# Side-chain substitutions in an antibody Fv directed at a thioredoxin-like domain

The target is a thioredoxin-like fold domain-containing protein from Chloroflexota, possibly a single domain of it: MNSETTAATEAAAGVAAGDTPPPPITLDIFITQHCGNCAYAHEVAADIRQRYPQIRVRLIDLQCTTEPIPEAVFATPTYLLNGRVWSLGNPSPTQIQETLATLCLH

The starting binder is an antibody Fv: VH: EVKLEESGGGLVQPGGSLKLSCAASGFTFSKFAMSWVRQTPDKRLELVAATDSQERVKYYPDSVKGRFTISRDRAKNTLYLQMSSLKSEDTAMYYCTRGLYGFFYLFEYWGQGTLVTVSA VL: DIVMTQSQKFMSTSVGDRVTVTCKASQNIYKVVAWYQQKPGQSPKGLIYSASSRLSGVPDRFIGSGSGTDFTLTISNVQSGDLAEYFCQQYVLQPVTFGAGTKLELK

Residues are numbered sequentially along each chain, not by an antibody convention. Binder residues are labelled VH or VL.

The site includes helical target residues such as N37, A39, Y40 and E43, the strand residues T78 and V85 to L88, and loops that include F74 to P77 and G89 to S92. All structures and outcomes here are computational predictions, untested by experiment. The starting Fv has no reliably modelled position on the target.

## Trial 1: VH F104H

For binding to the target, VH F104H in CDR-H3 is predicted to be beneficial. The Fv now takes a defined position, with the histidine against target F74, A75, L88 and G89. It hydrogen-bonds to target T78 and the backbone of P77 and G89. Histidine keeps a flat ring but adds polar nitrogens, which plausibly suits a surface mixing nonpolar side chains with exposed backbone. The substitution is carried forward.

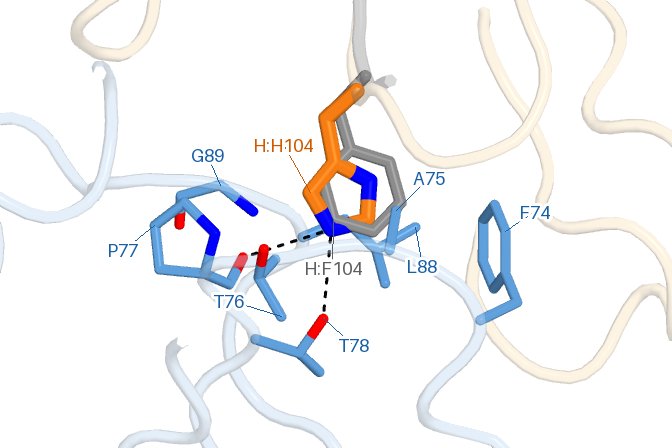
VH F104H is shown near target F74, A75, P77, T78, L88 and G89, with the old side chain gray, the new one orange and target residues blue. Throughout, dashed lines are the polar contacts of just the one model drawn; a bond that most other predictions lack is treated as absent in the text.

## Trial 2: VH A33M

With VH A33M in CDR-H1, the binder appears in the model to bind more tightly. Alanine touches only target F74, whereas methionine also reaches L88, as VH D52 now does. The longer, flexible side chain probably fills space between these hydrophobic residues. It is retained.

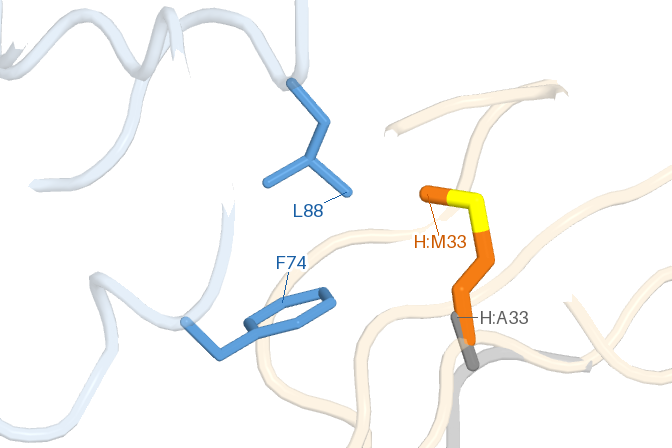
VH A33M is shown with target F74 and L88.

## Trial 3: VL Q94D

Predicted binding deteriorates sharply after VL Q94D in CDR-L3. The glutamine hydrogen-bonds to target S87 and the backbone of L88, while its own backbone pairs with that of N90. Aspartate loses all these bonds and merely rests against target S92. A shorter, charged side chain seems unable to take the amide's place, so glutamine stays.

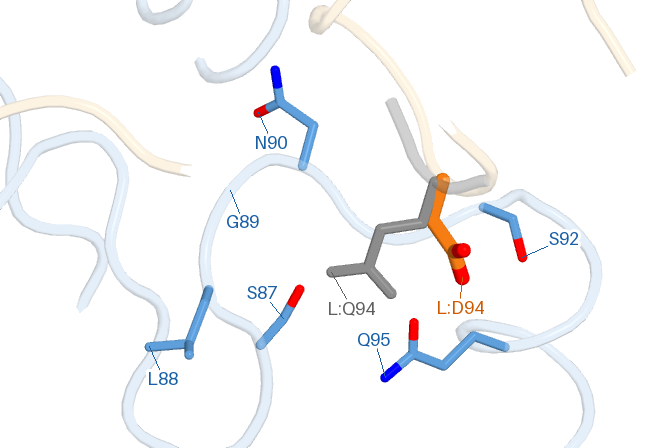
VL Q94D is shown with target S87, L88, N90 and S92.

## Trial 4: VL Q94E

Carrying VL Q94E, the binder is expected to attach far less firmly. The bonds to target S87, L88 and N90 give way to a model with no dependable binding position. Glutamate matches glutamine in length, so reach alone cannot explain both results. More likely, this position needs a neutral hydrogen-bond donor, which neither carboxylate supplies. Glutamine again stays.

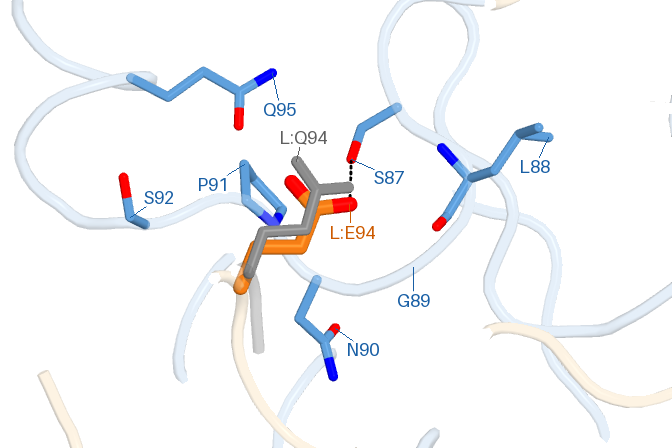
VL Q94E is shown with target S87, L88, N90 and Q95.

## Trial 5: VH Y105G

When VH Y105G is introduced into CDR-H3 of the best design so far, predicted binding is weakened. Tyrosine lies against target L88 and hydrogen-bonds to its backbone, whereas glycine makes no lasting contact. The bond from VL Q94 to target S87 also disappears, suggesting that the tyrosine helps steady nearby contacts. The substitution is dropped.

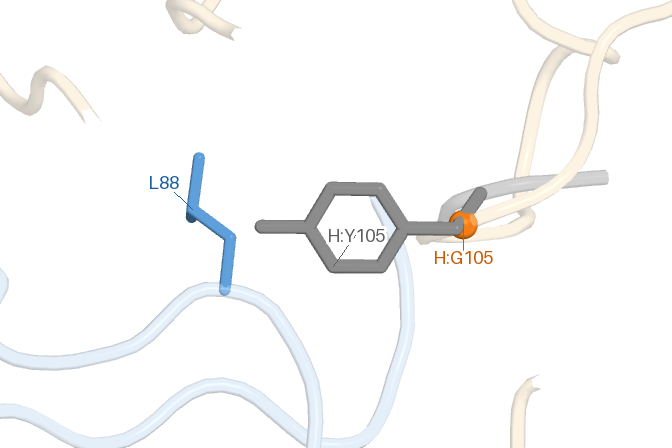
VH Y105G is shown with target L88.

## Trial 6: VL Y30R

Carrying VL Y30R in CDR-L1, the binder forms a weaker predicted interaction than the best design so far. Tyrosine contacts target A39 and Y40 and hydrogen-bonds to E43. Arginine keeps A39 and forms a salt bridge with E43, but leaves Y40. Elsewhere, VH H104 gains a bond to the target G89 backbone, while VH R56 loses its salt bridge with target E71. The new charge pair apparently does not repay the losses, and tyrosine remains.

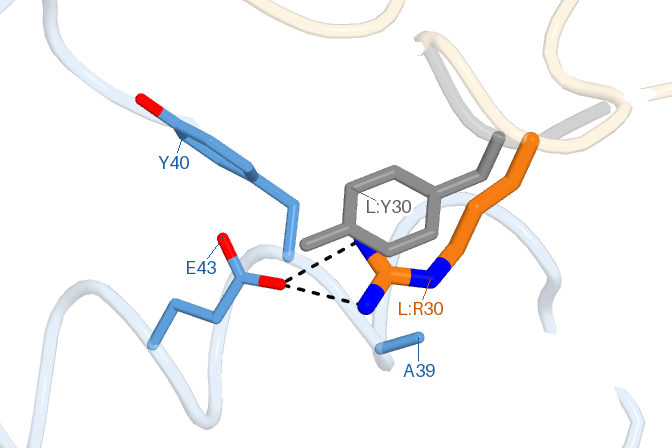
VL Y30R is shown with target A39, Y40 and E43.

## Trial 7: VL L93H

VL L93H in CDR-L3 is computed to benefit binding. Histidine preserves the leucine's contacts with target Y40 and N90 and extends to P93. A backbone hydrogen bond also appears between VH G102 and target T76. A polar ring may suit these aromatic and amide neighbours better than an aliphatic branch does. The substitution joins the best design so far.

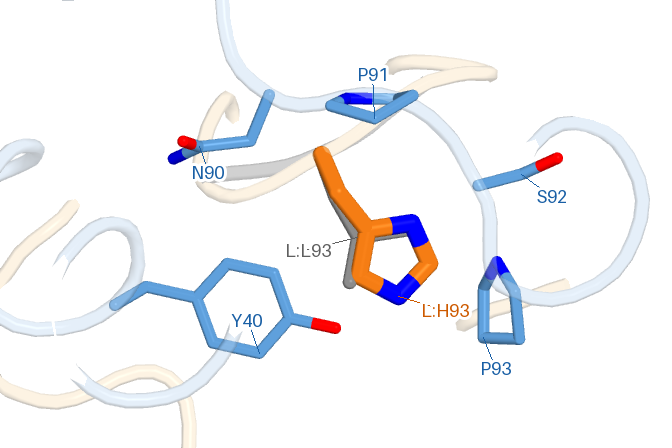
VL L93H is shown with target Y40, N90 and P93.

## Trial 8: VL Y30I

With VL Y30I, the modelled binder appears to bind much less tightly. Both side chains touch target A39 and Y40, so the contacts do not explain the decline. Branched isoleucine may fit this helical surface less well than a flat ring. It is not adopted.

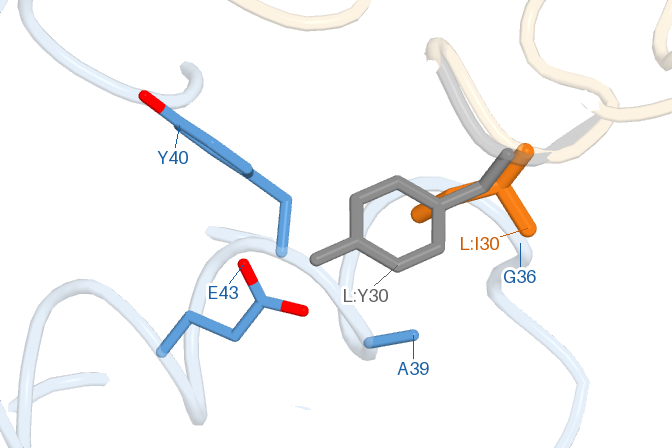
VL Y30I is shown with target A39, Y40 and E43.

## Trial 9: VL Y30H

Predicted binding remains comparable after VL Y30H. Histidine keeps the contacts with target A39 and Y40 and hydrogen-bonds to E43, while VH Q54 gains a bond to target E71. Together with the arginine and isoleucine results, this suggests a preference for an aromatic ring with a polar group. With no clear gain, tyrosine is kept.

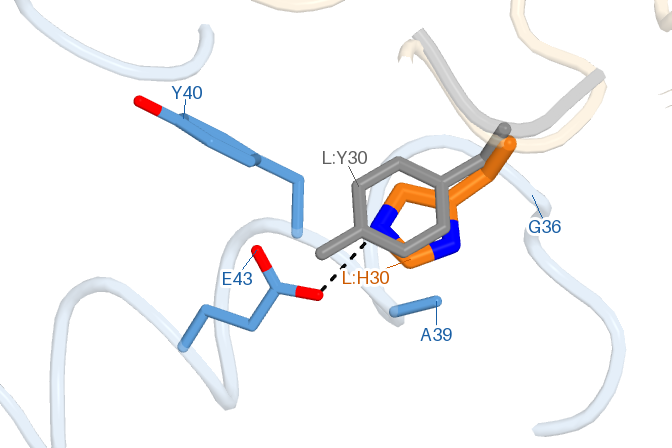
VL Y30H is shown with target A39, Y40 and E43.

## Trial 10: VH H104T

Carrying VH H104T, the binder is predicted to attach less firmly. Threonine still touches target L88 and G89, but loses F74, A75 and the hydrogen bonds to T78 and the P77 backbone. VH V57 and VH Y105 also stop packing against target L88. Polarity alone seems insufficient without the ring's size and reach, so histidine stays.

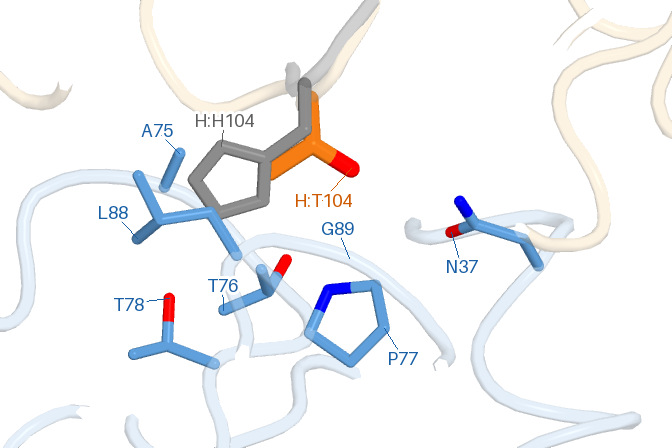
VH H104T is shown with target A75, P77, T78, L88 and G89.

## Trial 11: VH Y105P

When VH Y105P is introduced, predicted binding is greatly weakened. Proline gives up both the packing and the hydrogen bond at target L88 and only grazes N37. Although VH F103 now meets target L88, VH G102 loses its bond to T76 and VH H104 loses F74 and A75. Proline's constrained backbone probably reshapes CDR-H3, which would explain why it costs more than glycine. It is discarded.

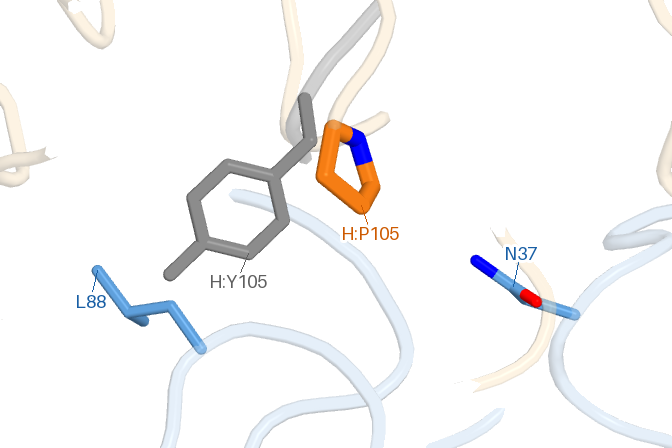
VH Y105P is shown with target N37 and L88.

## Trial 12: VH G102F

Carrying VH G102F in CDR-H3, the binder forms a stronger modelled interaction than the best design so far. Glycine's backbone hydrogen bond to target T76 is replaced by phenylalanine packing against T32, F74, A75 and T76. Burying this largely nonpolar surface probably outweighs the lost bond. The substitution is carried forward.

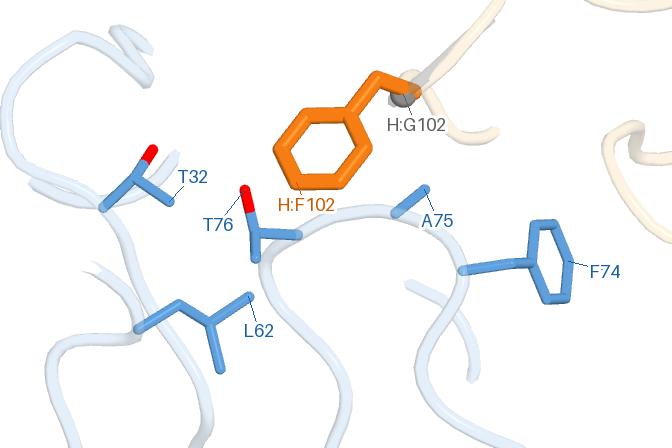
VH G102F is shown with target T32, F74, A75 and T76.

## Trial 13: VL H93S

For binding to the target, VL H93S is predicted to be detrimental. Histidine contacts target Y40 and N90, whereas serine retains only Y40. It is presumably too small to span the gap between them, and histidine remains.

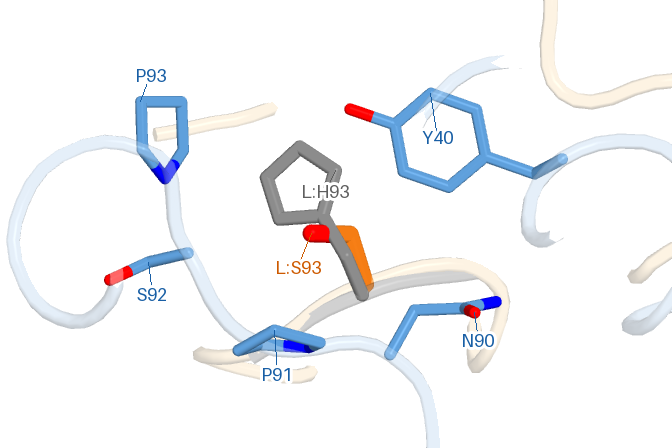
VL H93S is shown with target Y40 and N90.

## Trial 14: VH Y105F

With VH Y105F, the binder appears in the prediction to bind less tightly. Phenylalanine sits against target L88 but lacks tyrosine's hydrogen bond to that backbone, and VL Q94 loses a bond to target Q95. Since only the hydroxyl is removed, that group seems to matter beyond the ring itself. Tyrosine is kept.

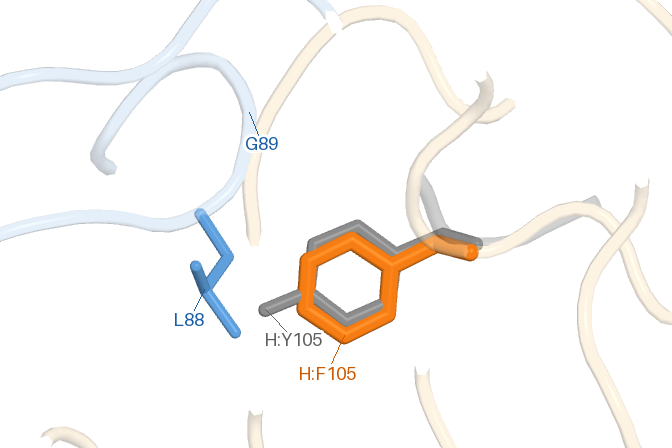
VH Y105F is shown with target L88 and G89.

## Trial 15: VL P95Q

Computed binding remains comparable after VL P95Q in CDR-L3. Proline only brushes target S92, whereas glutamine makes fuller contact with it, joined by VL H93. Meanwhile, VL Q94 loses its bonds to target S87 and the L88 backbone. The gains and losses may cancel, and proline stays.

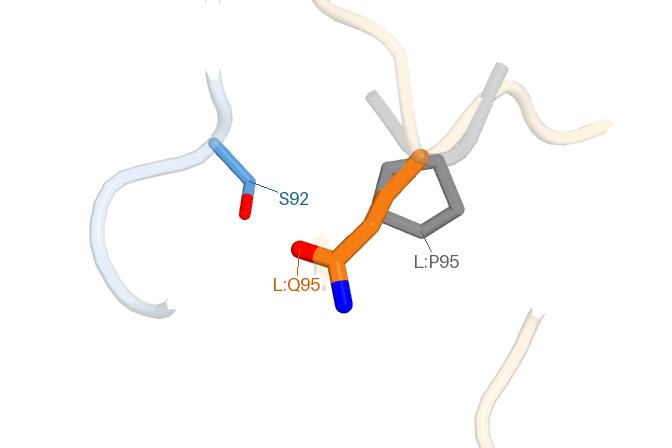
VL P95Q is shown with target S92.

## The resulting design

The best design overall carries VH A33M + VH G102F + VH F104H + VL L93H: VH: EVKLEESGGGLVQPGGSLKLSCAASGFTFSKFMMSWVRQTPDKRLELVAATDSQERVKYYPDSVKGRFTISRDRAKNTLYLQMSSLKSEDTAMYYCTRGLYFFHYLFEYWGQGTLVTVSA VL: DIVMTQSQKFMSTSVGDRVTVTCKASQNIYKVVAWYQQKPGQSPKGLIYSASSRLSGVPDRFIGSGSGTDFTLTISNVQSGDLAEYFCQQYVHQPVTFGAGTKLELK

It is predicted to bind far better than the starting Fv, and its interface is modelled with confidence.

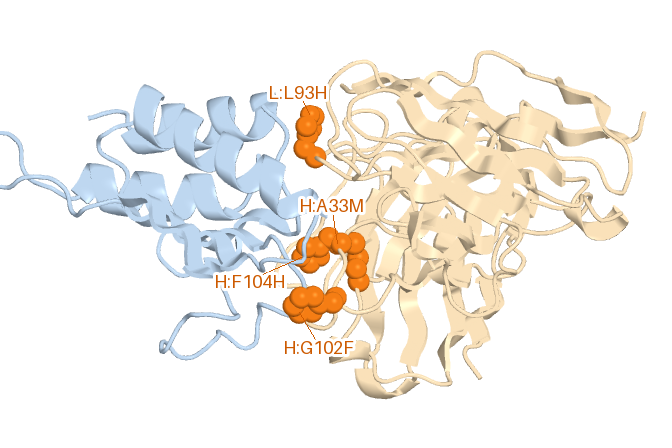
The whole final complex is shown with the target pale blue, the binder pale orange and side chains that differ from the start as orange spheres.

## What the target asks of a binder

Around target F74 and L88, the predictions favor substantial nonpolar side chains, with methionine at VH 33 and phenylalanine at VH 102. VH D52, R56 and V57 add packing nearby, although they were not varied.

Where the target exposes backbone, the predictions favor side chains that can also hydrogen-bond. Histidine at VH 104 reaches target P77 and T78, and tyrosine at VH 105 bonds to L88. Glutamine at VL 94 engages target S87, L88, N90 and Q95. Beside target Y40, polar aromatic rings are preferred: tyrosine or histidine at VL 30, and histidine at VL 93. VL 95 accepts either proline or glutamine.

The largest predicted penalties come from an acidic residue at VL 94, proline at VH 105 and isoleucine at VL 30. The predictions also argue against shrinking VH 104, VH 105 or VL 93, removing the hydroxyl at VH 105, and trading the ring at VL 30 for a salt bridge.